The target was the viral A-type inclusion protein from Sphingobacteriaceae.

Target sequence: MKKIFYLLSASTILLGSCQQQATKEAVKHQQLAEEAIMVHDEIMPQIAHFDKTTVKIDSILENLGQVLIKDPKADTATIRIDLITLKSNLEAATENMMTWMKEYNPDSTAVTYQEAEIQKIKAMKKQFEDVSLESNKKLGKL

Starting nanobody, numbered sequentially along the chain: QVQLVESGGGLVQPGRSLRLSCAASGYQFKIYWWAWYRQAPGKQRELVASILIGRFLWYADSVKGRFTISRDNGKNTVYLQMNSLKPEDTAVYYCNVRFIYYWGQGTQVTVSS

Backbone model:
């Protein structure tokens, strides 16, 4: 009689604790996935802008003589290097996002996985911001 | 809520073509990324093709050169042109956007003699 009551009580306590922990983890990984996706959504408009910027860079590089018409004192050798570097940085940022979207699993229930993916997408947000600033500096003079 | 409606599946002979369509409705954000997945009987759902901003394309090796993903931004619609179909392409095909956790009914593609 007494052992049966203890077994029922222990089973009830264990089941409640397991359900509470499982519910807590399920909610947390979903919240983290939602955060990762929101950061991703903030970046996505910039990919279209980066694509257009790459086309503009290619046009300038093909017609550097037009830069000299506007500013005869322009250092076209430095401009060429800067624009090639900027194009590489634009493409690297876009490729990082492409890779992340292919590999990211929003359905993972592992909290440590979702935390790591949030750090990756936040680092990409910073990368996109830095490349945008470089673009404004290097193209704003032209 | 967001609804995804796939269409264009059917039963076809090997070597034939099908064109799948997917329309999204109820979506409040601009759709930058579309993906097609498929799930064969007894297998896990797998990514088949994706398109980012209409320009950056990805294909699974098993379909590369045979399948073409495209989009119509004005209609919030994505397409999958499937050429040279093989029995191994038999599956339910699903579209997805922005990592949505829920799925539509999909569209059945069956490639059989």
């Amino acid at each position: 009689m007494k052992k049966i009551f203890y077994l029922l009580s222990a089973s009830t306590i264990l089941l409640g604790s397991c359900q509470q922990q499982a519910t807590k983890e399920a909610v947390k990984h979903q919240q983290l996935a939602e955060e990762a996706i929101m950061v991703h959504d903030e970046i996505m408009p910039q990919i279209a802008h980066f694509d257009k910027t790459t086309v503009k860079i290619d046009s300038i590089l093909e017609n550097l003589g037009q830069v000299l018409i506007k500013d005869p004192k322009a250092d076209t050798a430095t401009i060429r290097i800067d624009l090639i570097t900027l194009k590489s940085n634009l493409e690297a940022a876009t490729e990082n996002m492409m890779t992340w979207m292919k590999e990211y699993n929003p359905d993972s229930t592992a909290v440590t996985y979702q935390e790591a993916e949030i750090q990756k997408i936040k680092a990409m947000k910073k990368q996109f911001e830095d490349v945008s600033l470089e673009s404004n500096k290097k193209l704003g003079k032209l | 809520q967001v609804q995804l409606v796939e269409s264009g599946g059917g039963l076809v002979q090997p070597g034939r073509s099908l064109r799948l369509s997917c329309a999204a409705s109820g979506y409040q954000f601009k759709i930058y990324w579309w993906a097609w997945y498929r799930q064969a009987p007894g297998k896990q759902r797998e990514l088949v093709a994706s398109i980012l901003i209409g320009r950056f394309l990805w294909y699974a090796d098993s379909v590369k050169g045979r399948f073409t993903i495209s989009r119509d931004n004005g209609k919030n619609t994505v397409y999958l042109q499937m050429n040279s179909l093989k029995p191994e392409d038999t599956a339910v095909y699903y579209c997805n956007v922005r990592f949505i956790y829920y799925w539509g009914q999909g569209t059945q593609v069956t490639v059989s003699s």

All structures and binding outcomes here were computed, so experiments might show something different.

In the model, I53T/Y101N appeared to leave the binder worse at binding the target. Binder Ile53 had rested against target Ile47 and Asp51, while binder Tyr101 had touched target Pro106 and Asp107 and hydrogen-bonded to the Pro106 backbone. The variant could not be placed reliably, and neither change could be blamed alone. The starting design remained the current lead.

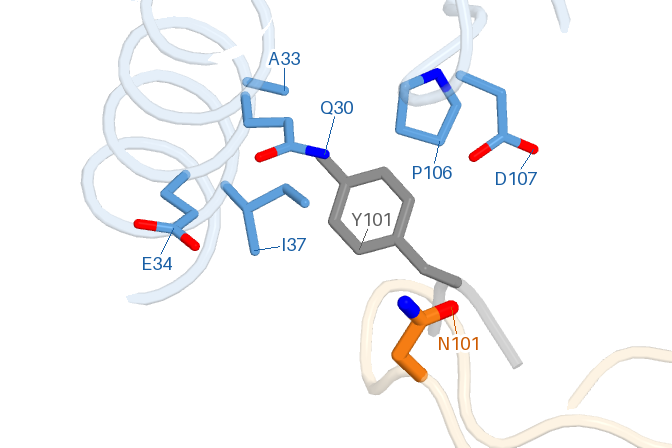
Y101N is shown near target Pro106 and Asp107, with the old side chain gray, the new one orange and target residues blue. These views use one predicted model apiece and draw its polar contacts as dashes; the discussion ignores those that don't recur across predictions.

The F56Y/I100K variant was predicted to perform better than the current lead. Binder Tyr56 kept the phenylalanine's contacts with target Thr94 and Met98 but not Asp51. Binder Ile100 had made no lasting contact, whereas lysine reached target Pro106 and hydrogen-bonded to the backbone of target Tyr104. Binder Tyr101 also traded target Asp107 for Ile37. Either change might have supplied the gain, and both were carried forward.

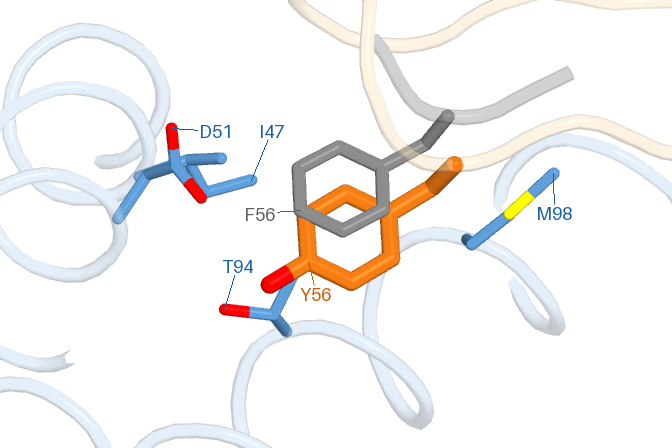
F56Y is shown with target Asp51, Thr94 and Met98.

Y32S performed worse than the current lead in the predictions. Binder Tyr32 had covered target Met44, Pro45 and Ala48, while serine only grazed Met44. That nonpolar stretch of helix probably needed the broad face of the ring.

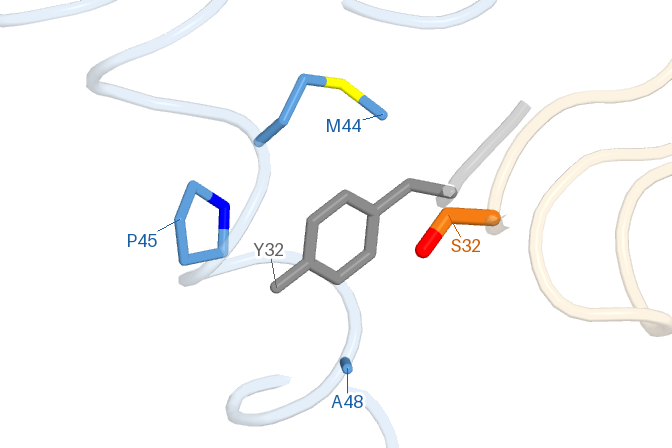
Y32S is shown with target Met44, Pro45 and Ala48.

With Y56L, the binder was expected to bind less well. The binder's ring had lain against target Thr94 and Met98, but leucine only brushed target Asp51 and Thr94. Hydrophobicity alone seemed insufficient, perhaps because a flat ring fitted against methionine better than a branched chain did.

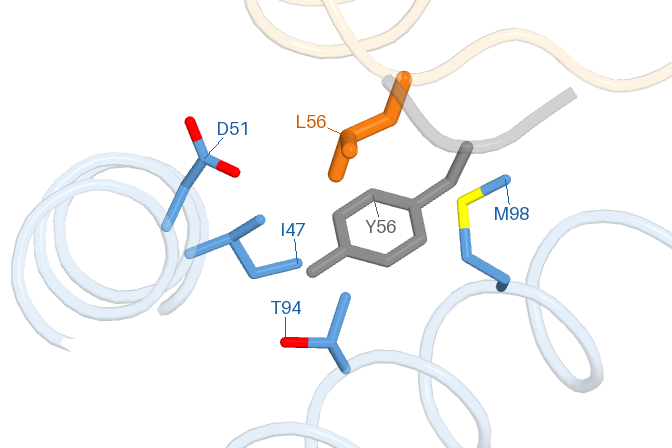
Y56L is shown with target Asp51, Thr94 and Met98.

L52S left the binder far worse at binding in the model. Binder Leu52, in CDR2, had nestled against target Ile47 and Met98, and the serine variant had no dependable placement. A small polar group presumably could not replace the hydrophobic bridge between those helical residues.

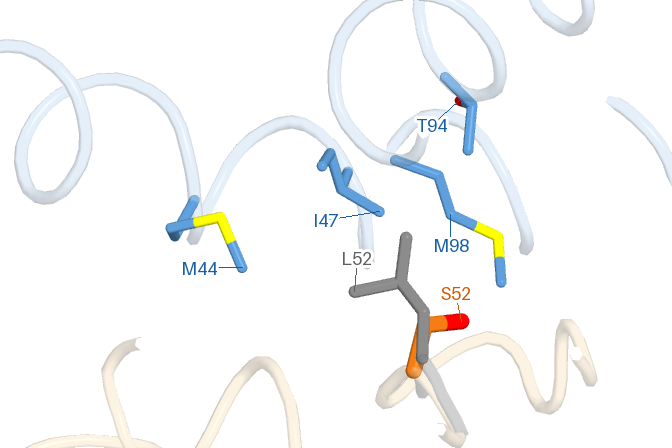
L52S is overlaid on the earlier design's pose, near target Ile47 and Met98.

The Y32V/W58N variant was predicted to fall far below the current lead. It removed both the binder ring covering target Met44, Pro45 and Ala48 and the one lying along target Lys102. Losing so much aromatic surface was a plausible cause, but the modelled complex was uncertain and the share due to binder Trp58 was unknown.

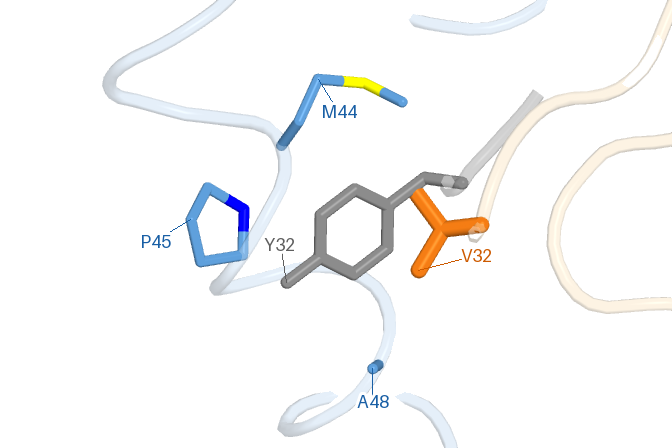
Y32V is shown with target Met44, Pro45 and Ala48.

W33K fared worse than the current lead in the calculations. Lysine still touched target Met101, as the tryptophan had, and binder Leu52 gained contact with it too. However, binder Leu47 lost target Lys102, and binder Lys100 lost its hydrogen bond to target Tyr104. A charged, flexible chain was probably a poorer neighbor for methionine than a ring.

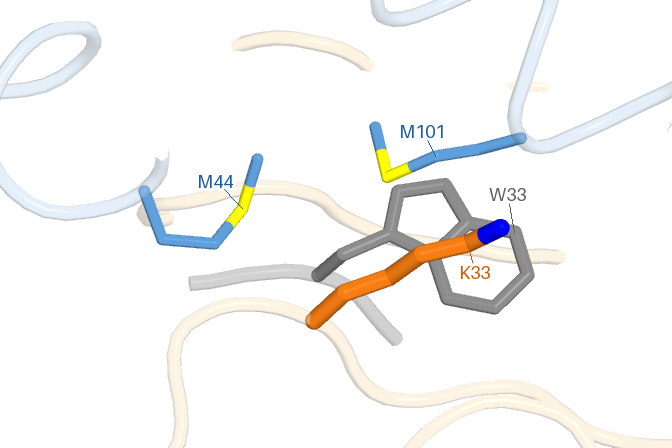
W33K is shown with target Met44 and Met101.

With Y101K, the binder was expected to bind about equally well. The tyrosine's contacts with target Ile37 and Pro106 disappeared, lysine found no stable partner, and the hydrogen bond from binder Lys100 to target Tyr104 was lost. This suggested that those interactions were dispensable here. The current lead kept its tyrosine.

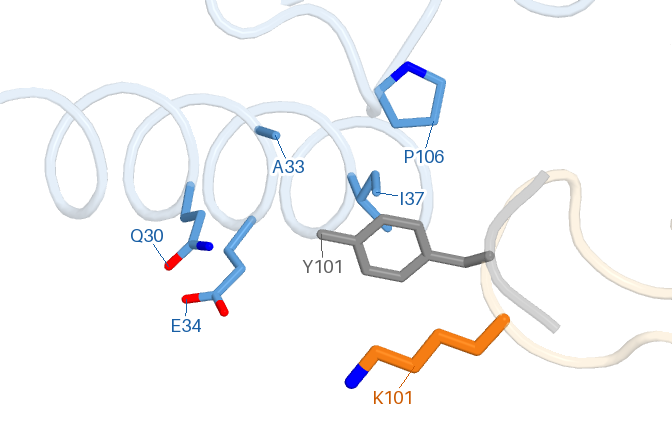
Y101K is shown with target Glu34, Ile37 and Pro106.

In the model, Y32G appeared to weaken binding. Glycine retained only a faint contact with target Met44, giving up Pro45 and Ala48, and binder Leu52 came away from target Ile47. As with serine, the likely problem was that this CDR1 position no longer covered the helix.

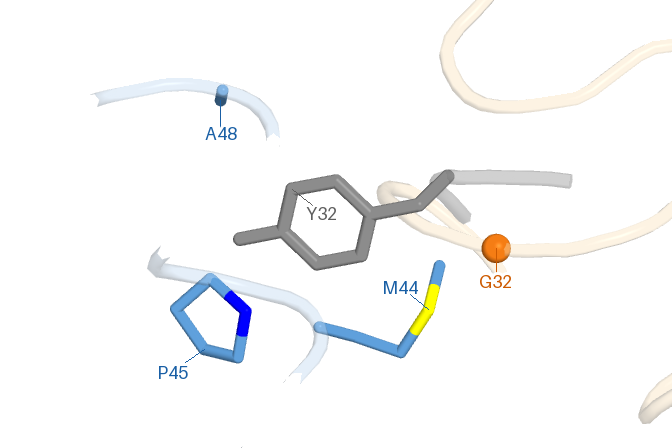
Y32G is shown with target Met44, Pro45 and Ala48.

The Y32S/I53T variant was predicted to perform worse than the current lead. Binder Ser32 hardly reached target Met44, while binder Thr53 lost target Ile47 and only skimmed Asp51. The hydrogen bond to target Tyr104 also went. New contacts from binder Ile31, Trp33 and Leu52 apparently did not compensate. Since Y32S had already hurt alone, the cost of I53T remained unresolved.

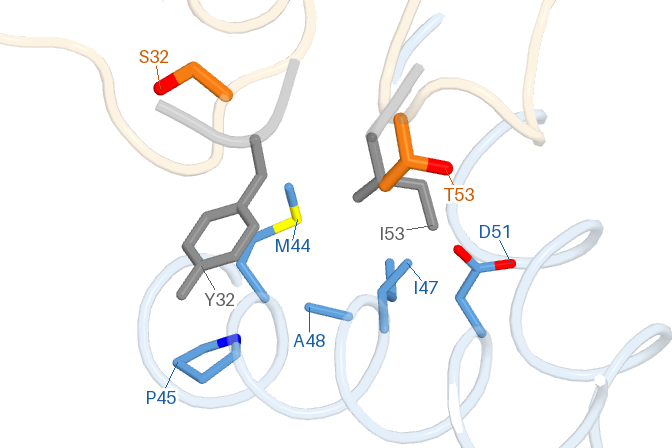
Y32S/I53T is shown with target Met44, Pro45, Ile47, Ala48 and Asp51.

S50D/F99N performed far worse than the current lead in the predictions. Binder Phe99, in CDR3, had occupied a site formed by target Ile37, His40, Trp100, Met101 and Tyr104, while binder Ser50 had lightly touched target Met98. No trustworthy arrangement emerged for the variant. An amide in that largely nonpolar site, a charge beside the methionine, or both could have been responsible.

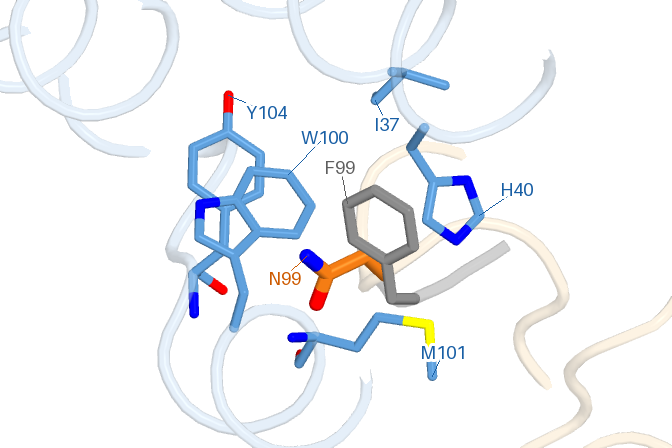
F99N is shown with target Ile37, His40, Trp100, Met101 and Tyr104.

With Y56F/F99Y, the binder was expected to bind less well. Binder Phe56 preserved the contacts with target Thr94 and Met98. Binder Tyr99 gained a hydrogen bond to the backbone of target Tyr104 but lost target Ile37 and His40. Accommodating the hydroxyl may have displaced the ring, although the reversion at binder position 56 could also have contributed.

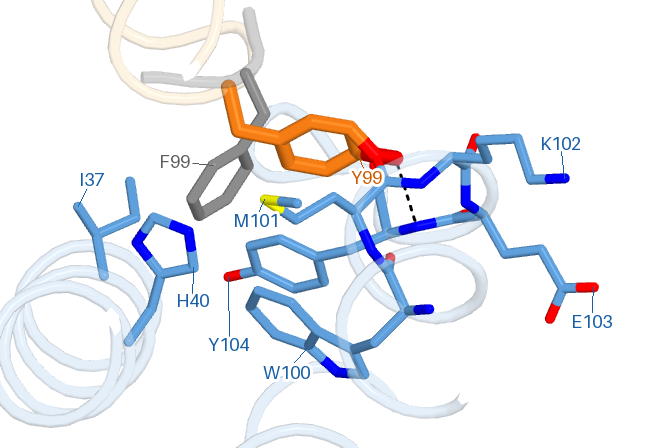
F99Y is shown with target Ile37, His40, Trp100, Met101 and Tyr104.

F99R appeared to make the modelled binder worse at binding. Of the phenylalanine's partners, arginine kept only target Met101. Binder Leu52 gained that methionine too, and binder Tyr56 formed a hydrogen bond to target Asp51, but these apparently could not offset a long, charged side chain at a mostly hydrophobic site.

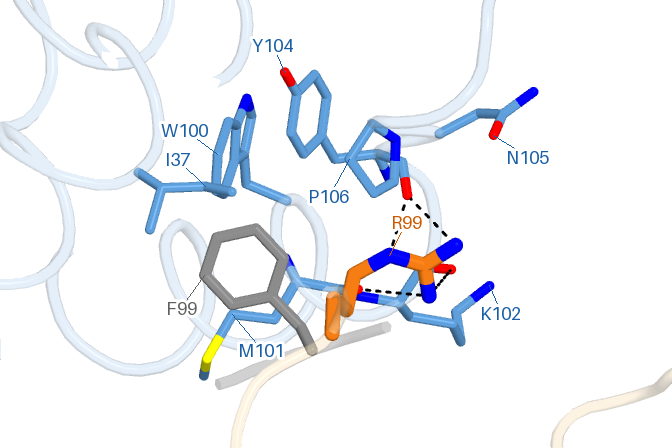
F99R is shown with target Ile37, Trp100, Met101 and Tyr104.

The I31Y variant was predicted to do worse than the current lead. Binder Ile31 had no persistent target contact, and tyrosine reached target Ala48. Although binder Leu52 and Ile53 also gained contacts, binder Tyr32 lost target Met44 and Pro45, and binder Leu47 lost target Lys102. The added ring seemed to compete with its neighbor for the same helix.

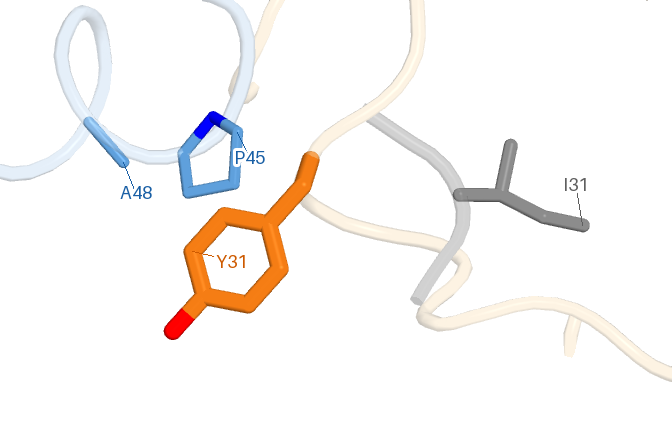
I31Y is shown near target Pro45 and Ala48, with the old binder overlaid on the new pose.

F99V outperformed the current lead in the calculations and was carried forward. Valine gave up target Ile37 but held His40, Trp100, Met101 and Tyr104. Binder Leu52 reached target Met101, and new hydrogen bonds joined binder Tyr56 to target Asp51 and binder Lys100 to the backbone of target Lys102. A compact nonpolar residue may have let the surrounding loops settle better. Arginine had produced some of the same gains, so keeping the hydrophobic site occupied probably mattered too.

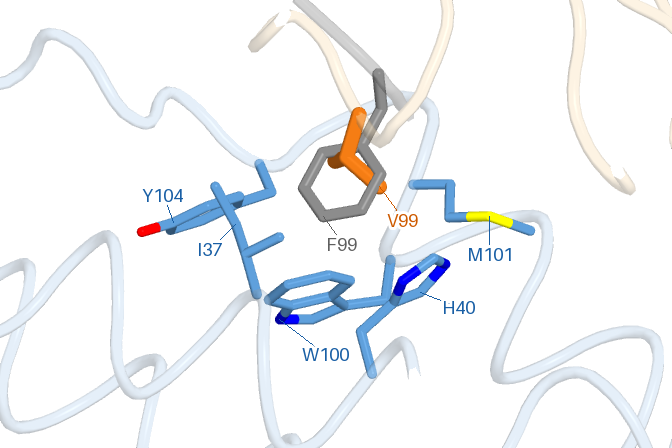
F99V is shown with target Ile37, His40, Trp100, Met101 and Tyr104.

With I31Y added to this new lead, binding was expected to be far worse. Binder Tyr31 took over target Met44, Pro45 and Ala48, and the binder shifted on the target. Binder Tyr32 moved from Met44 and Pro45 to target His40 and Asp41, while binder Leu47 again lost target Lys102. In both backgrounds, the new contacts seemed to come at the expense of a better arrangement.

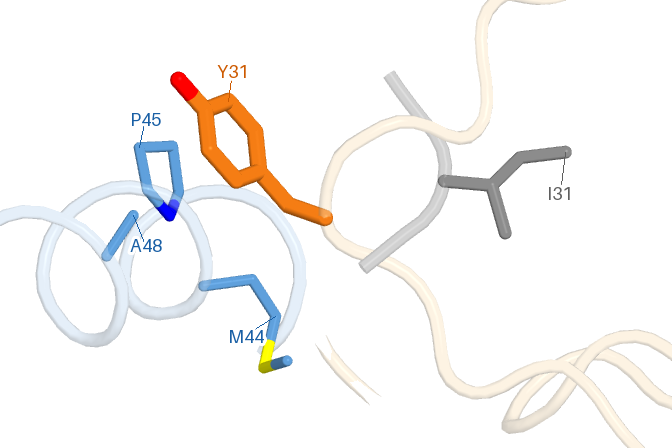
I31Y is shown with target Met44, Pro45 and Ala48.

In the model, W33Y appeared to improve binding, and it was kept. Tyrosine stayed against target Met98 and Met101 while releasing Lys102. Binder Tyr32 gained target Ala48, and binder Arg55 gained a hydrogen bond to target Thr54. Target Asp51 lost its packing with Arg55, though they still formed a salt bridge, and its hydrogen bond with binder Tyr56. The smaller ring perhaps eased the fit while preserving the aromatic surface that lysine had lacked.

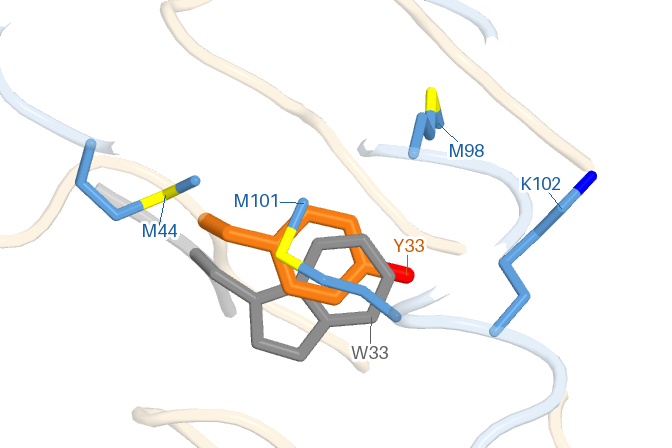
W33Y is shown with target Met98, Met101 and Lys102.

The best design overall carried W33Y/F56Y/F99V/I100K. It was predicted to bind far better than the start, with a confidently modelled interface.

Final sequence: QVQLVESGGGLVQPGRSLRLSCAASGYQFKIYYWAWYRQAPGKQRELVASILIGRYLWYADSVKGRFTISRDNGKNTVYLQMNSLKPEDTAVYYCNVRVKYYWGQGTQVTVSS

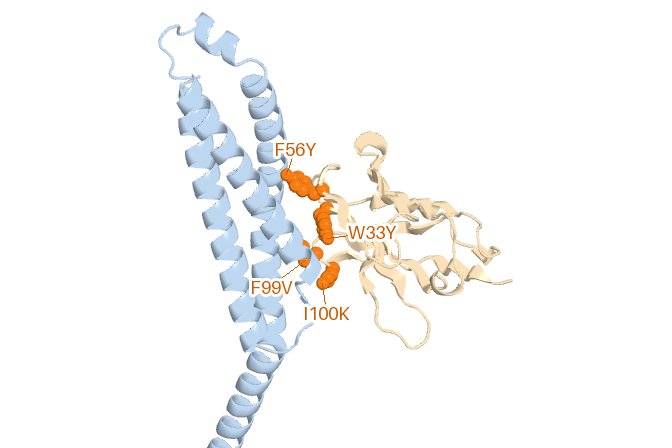
The whole final complex is shown with the target pale blue, the binder pale orange and side chains that differ from the start as orange spheres.

Taken together, the predictions favored a binder that covered the target's nonpolar helical surface with well-sized side chains. That meant binder Tyr32 over target Met44, Pro45 and Ala48, and binder Leu52 against target Ile47, Met98 and Met101. Aromatic rings suited binder positions 33 and 56 beside target Met98, with tyrosine preferred to tryptophan at 33. At binder position 99, compact, hydrophobic valine did best against target His40, Trp100, Met101 and Tyr104.

Around that core, binder Arg55 formed salt bridges with target Asp51 and Glu91, binder Arg98 paired with target Asp41, and binder Lys100 hydrogen-bonded to the target backbone. Their individual value was never isolated, nor was that of binder Ile53 or Trp58, while binder position 101 tolerated lysine. The predictions argued against very small residues at binder positions 32 and 52, leucine at 56, positive charge at 33 or 99, and a bulky ring at 31 that displaced Tyr32.